Q: The target is the Single Cache domain-containing protein from Noviherbaspirillum denitrificans, with this sequence: MSRLSSVFIGVAVLCSAQSALAETERESEVKQLVKKAAAHIKTNGLDKACKDFSSTDTGFLKGELYVFVQDVNIKVLCHPTNARLVGKELLDLKDADGKAFNHEMAELAKSKGSGWITYRWPNPVTQQIGTKTTYIERVGDMIVGSGIYK

The starting design is a 92-residue minibinder: NSGNLTPEQRKNLEMIIEELRYMILDEYDRLVEEEGEDDDKAYEIGAEKMEKYLKALAKVFGLSEEEVKEYYEDFLKELEKNMEEVKKRKAQ

Where do they meet?

A: Binder helix 1 runs across the target's N82 to K88 stretch, L93 and K94, and strand residues W121 and P122. Helix 2 lies against target P122, Q127 to I129, and A96. All structures and binding outcomes here are computed predictions, not measurements. Each variant changes one binder residue in the reference, the best design so far.

Q: Is I16V predicted to be a gain-of-affinity substitution?

A: No, predicted affinity falls sharply. I16, in helix 1, rests against target W121 and P122. Valine is only one carbon smaller, yet the variant has no reliable bound arrangement. Isoleucine's extra reach probably matters for filling this nonpolar spot.

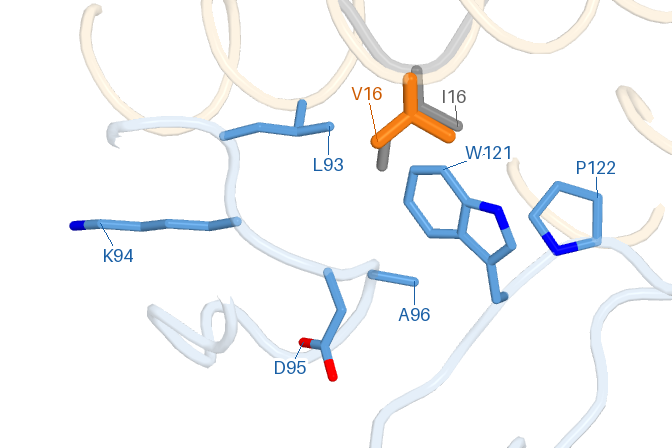
Binder I16V near target W121 and P122, with the old side chain gray, the new one orange and target residues blue. The close-ups each come from a single predicted structure, whose polar contacts are dashed; the description keeps to bonds found in a majority of the models.

Q: Up, down or flat: how does Y22D affect predicted binding?

A: Far down. The helix 1 tyrosine lies against target R84, L85 and K88. Aspartate keeps R84 and forms a salt bridge with K88, as does binder E18, but loses L85. The backbone hydrogen bonds from binder E19 and M23 to target N82 also go. Charge pairing seems a poor trade for nonpolar packing here.

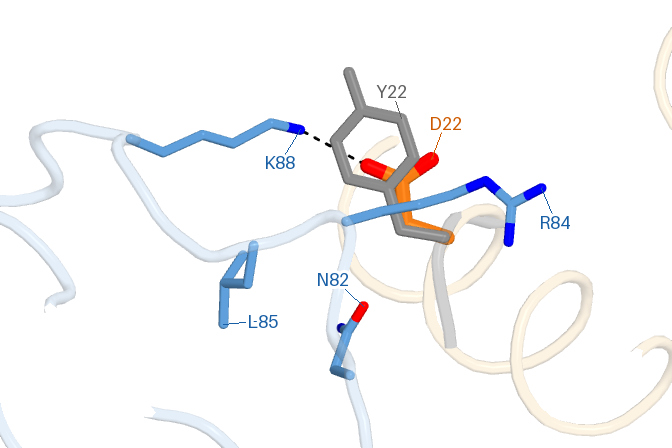
Binder Y22D with target N82, R84, L85 and K88.

Q: Does L20F leave predicted affinity intact?

A: No, it drops steeply. L20, in helix 1, sits against target P122, and with phenylalanine the binder has no dependable placement. Both side chains are hydrophobic, so the rigid, larger ring may simply not fit.

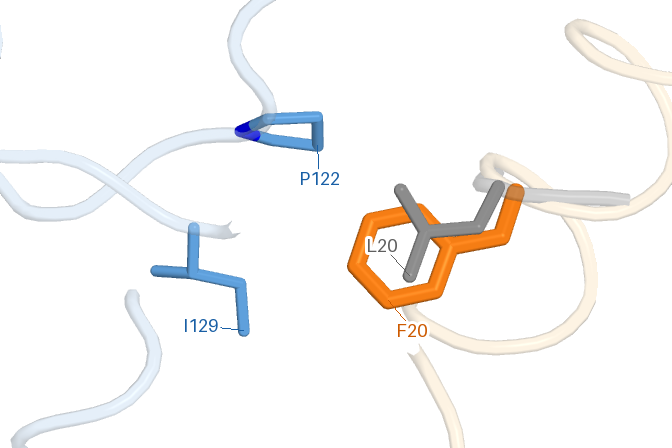
Binder L20F with target P122 and I129.

Q: Does Y53H gain or lose predicted affinity compared with the reference?

A: It loses a great deal. From helix 2, Y53 covers target P122 and Q127, while the histidine variant yields no trustworthy complex. Proline packs well against aromatic faces, and a smaller, more polar ring plausibly offers too little of that surface.

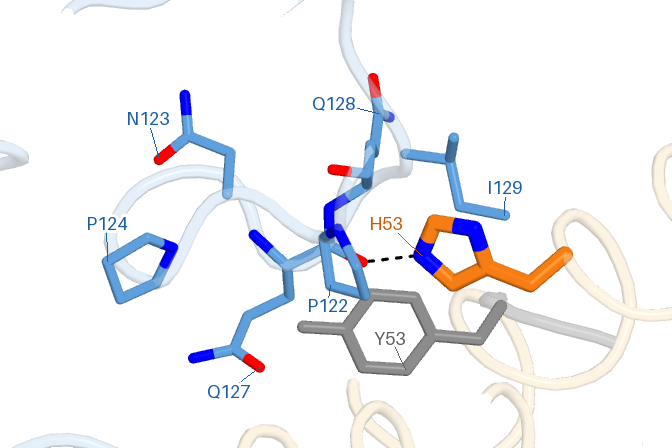
Binder Y53H beside target P122, P124 and Q127.

Q: Is D26L expected to improve affinity?

A: No, it is expected to reduce it greatly. D26, in helix 1, touches target N82 and A83, hydrogen-bonds to the backbone of A83 and R84, and forms a salt bridge with R84. Leucine's side chain can make none of these polar interactions, which likely explains why no convincing complex emerges.

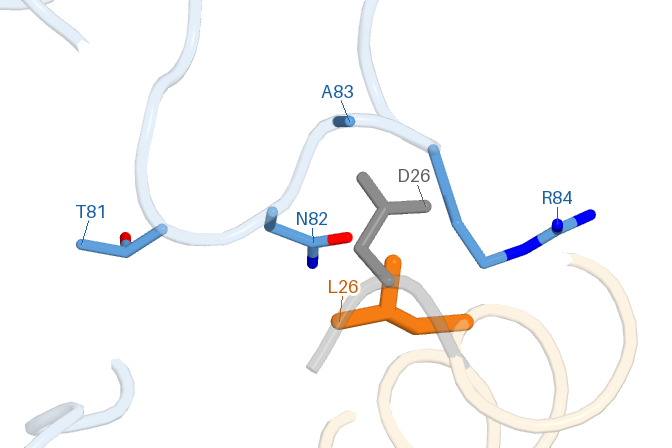
Binder D26L with target T81, N82, A83 and R84.

Q: Which way does M23G move predicted binding?

A: Up, and this variant becomes the reference. M23, in helix 1, leans on target P124 and hydrogen-bonds through its backbone to target N82. Glycine keeps only that bond, and binder D26 loses its salt bridge with target R84. These losses don't explain a gain; perhaps removing the side chain lets the helix settle more comfortably.

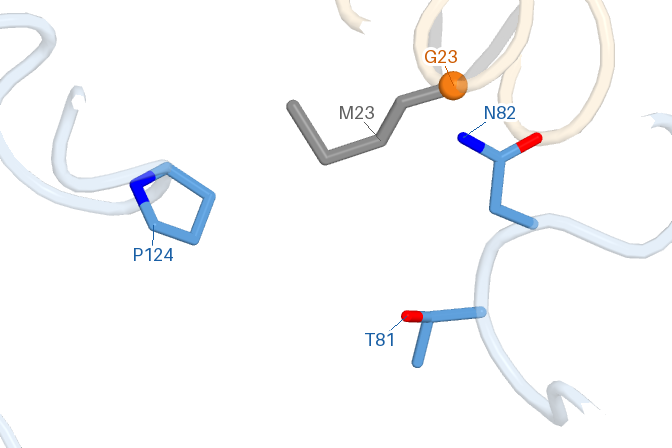
Binder M23G with target T81, N82 and P124.

Q: With G23 in place, does modelled affinity survive L20Q?

A: No, it falls heavily. Leucine's contact with target P122 gives way to an uncertain placement of the whole binder. Glutamine brings a polar amide to a nonpolar surface. Taken with phenylalanine, this suggests that position 20 needs both leucine's shape and its hydrophobicity.

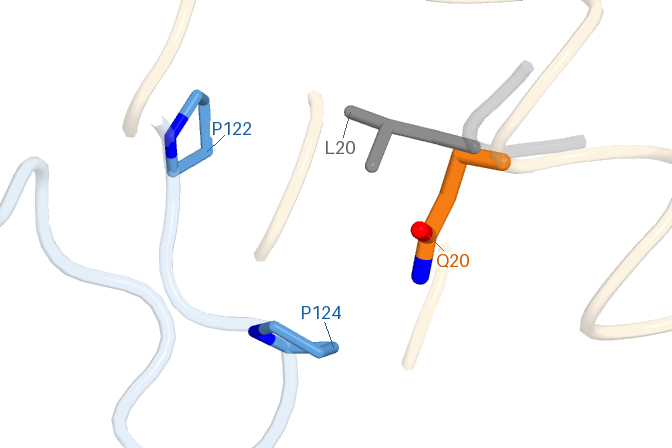
Binder L20Q with target P122 and P124.

Q: Does A56M gain or lose affinity in the prediction?

A: It loses by a wide margin. A56, in helix 2, meets target Q128 and I129. Methionine keeps both and reaches P122, but binder K49, L57 and F61 lose their respective contacts with target Q127, I129 and A96. The longer side chain may prop the helix away from the target.

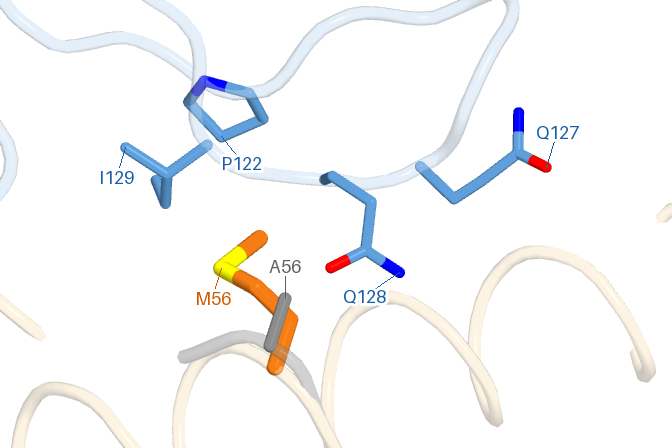
Binder A56M with target P122, Q127, Q128 and I129.

Q: Is F61L a predicted gain in affinity?

A: No, predicted affinity is about the same, so the reference stands. F61, in helix 2, rests on target A96, which leucine only grazes. Binder N12 also loses its hydrogen bond to the backbone of target D95. Neither contact appears to contribute much.

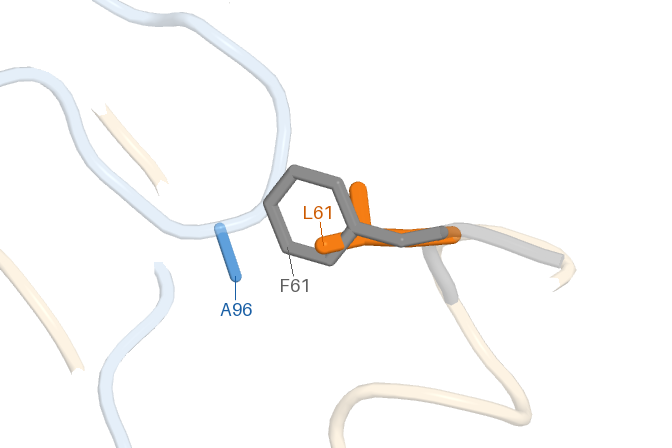
Binder F61L with target A96.

Q: Is computed binding up, down or flat for Y22T?

A: Down, by a lot. In this reference, Y22 contacts target R84 and K88. Threonine keeps R84 and hydrogen-bonds to target N82, while binder E18 pairs with K88. However, binder G23 loses its backbone bond to that asparagine, and A56 leaves target Q128. As with aspartate, a short polar side chain seems to disturb how the helix sits.

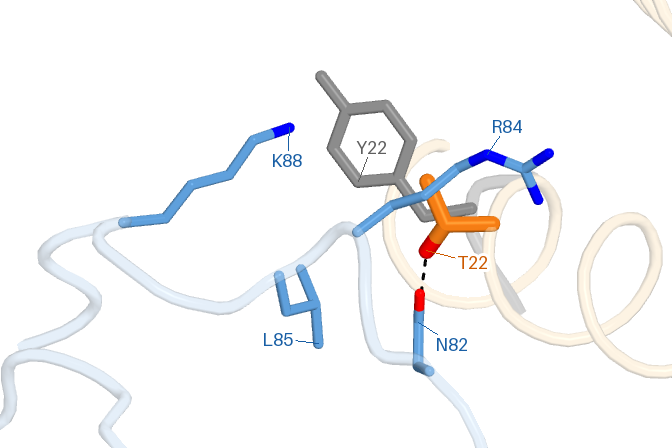
Binder Y22T with target N82, R84, L85 and K88.

Q: Does I16Y preserve the expected affinity?

A: No, it is predicted to be much weaker. Tyrosine keeps target W121, loses P122, reaches L93, D95 and A96, and hydrogen-bonds to the backbone of K94, A96 and R120. Meanwhile, binder A56 parts from target Q128 and I129, and N12 loses its bond to D95. The ring probably makes its new contacts by shifting the binder. With valine also unfavorable, this spot looks closely matched to isoleucine.

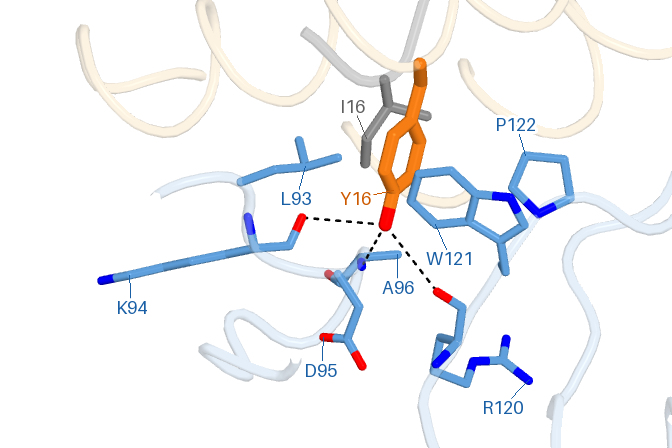
Binder I16Y with target L93 to A96 and R120 to P122.

Q: Does Y22L gain or lose predicted affinity against the reference?

A: It gains, and is carried forward alongside G23. Leucine gives up tyrosine's contact with target K88 but stays against R84, and binder D26 gains a hydrogen bond to the backbone of target A83. Across the residues tried here, the likely preference is for a sizeable nonpolar side chain along the arginine's hydrocarbon stem. Leucine also favors helices more than aspartate or threonine does.

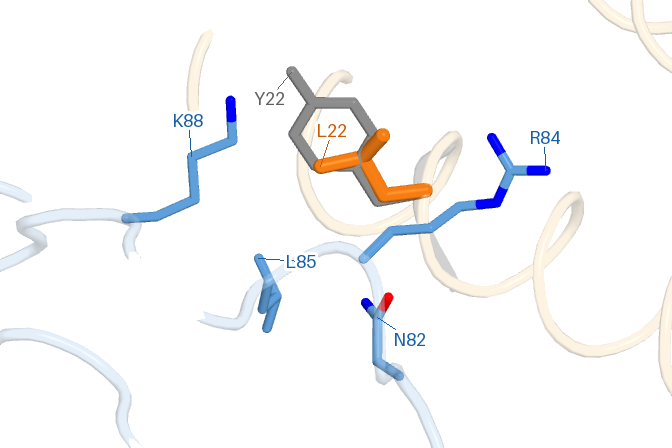
Binder Y22L with target N82, R84, L85 and K88.

Q: Does E19Y raise computed affinity?

A: No, it is essentially unchanged, and E19 stays. This helix 1 glutamate lies against target L85 and W121, with a backbone hydrogen bond to target N82. Tyrosine retains all of that, adds target L90 and hydrogen-bonds to H79, while binder I16 loses target P122. The gains and the loss may cancel, and the negative charge seems dispensable.

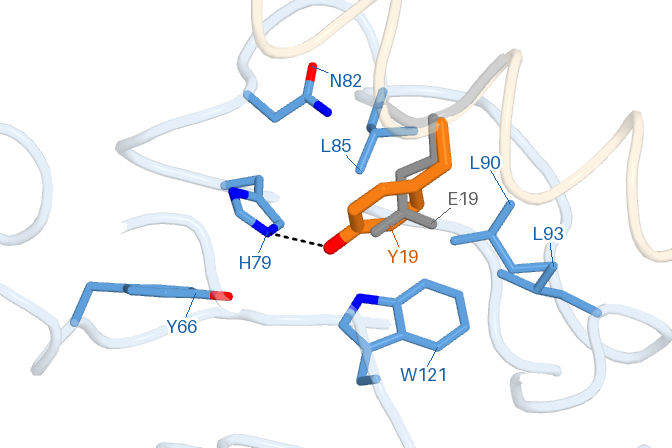
Binder E19Y with target H79, N82, L85, L90 and W121.

Q: Does F61Y send predicted binding up, down or neither?

A: It stays roughly flat, so F61 remains. Where phenylalanine rests on target A96, tyrosine just brushes D95 and A96, and binder D26 loses its bond to the backbone of target A83. Together with leucine, this points to a tolerant position at the edge of the interface.

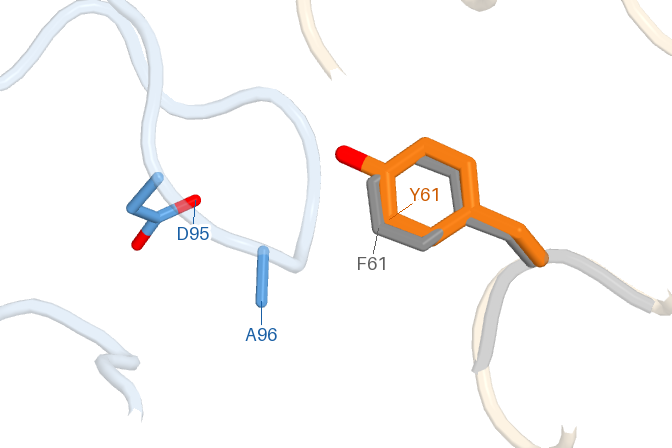
Binder F61Y with target D95 and A96.

Q: Now that the reference carries G23 and L22, does A56M leave predicted affinity intact?

A: No, it again drops sharply. Methionine adds target P122 to alanine's contacts with Q128 and I129, but binder I16 loses P122, L57 loses I129 and V60 loses A96. The same outcome in two backgrounds supports the idea that there is little room here.

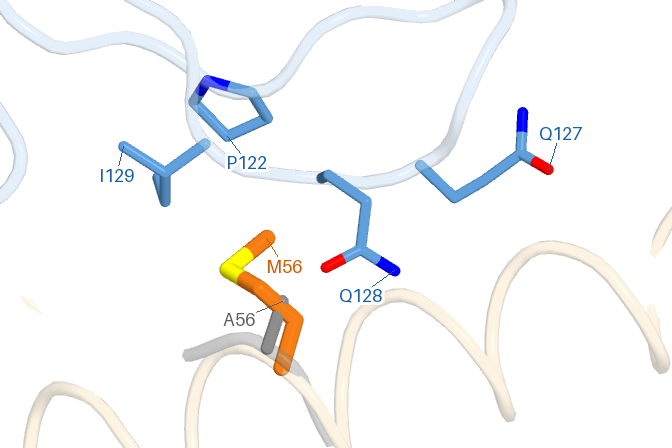
Binder A56M with target P122 and Q127 to I129.

Q: Which design comes out best overall?

A: The one combining M23G and Y22L, predicted to bind far better than the start, with a confidently modelled interface. Its sequence is: NSGNLTPEQRKNLEMIIEELRLGILDEYDRLVEEEGEDDDKAYEIGAEKMEKYLKALAKVFGLSEEEVKEYYEDFLKELEKNMEEVKKRKAQ

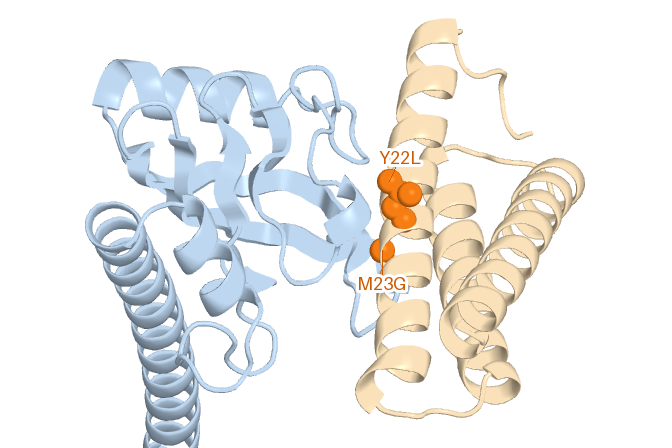
The final complex, with the target pale blue, the binder pale orange and the side chains that differ from the start as orange spheres.

Q: What does this target want from a binder?

A: The predictions favor closely fitted packing around target W121 and P122, with isoleucine at binder position 16, leucine at 20 and tyrosine at 53. A small alanine at 56 suits the surface of target Q128 and I129.

Around target N82 to R84, they favor leucine at binder position 22, glycine at 23 and aspartate at 26. The aspartate's backbone hydrogen bonding may matter more than its salt bridge, which the best design lacks; binder D29 still pairs with target R84. Positions 19 and 61 tolerate the alternatives tried, without a predicted benefit.

They disfavor resizing the side chains at 16, 20 and 53, adding polarity at 20, short polar residues at 22, leucine at 26 and bulk at 56. Extra contacts at one residue are no assurance of better predicted binding, especially when its neighbors lose theirs.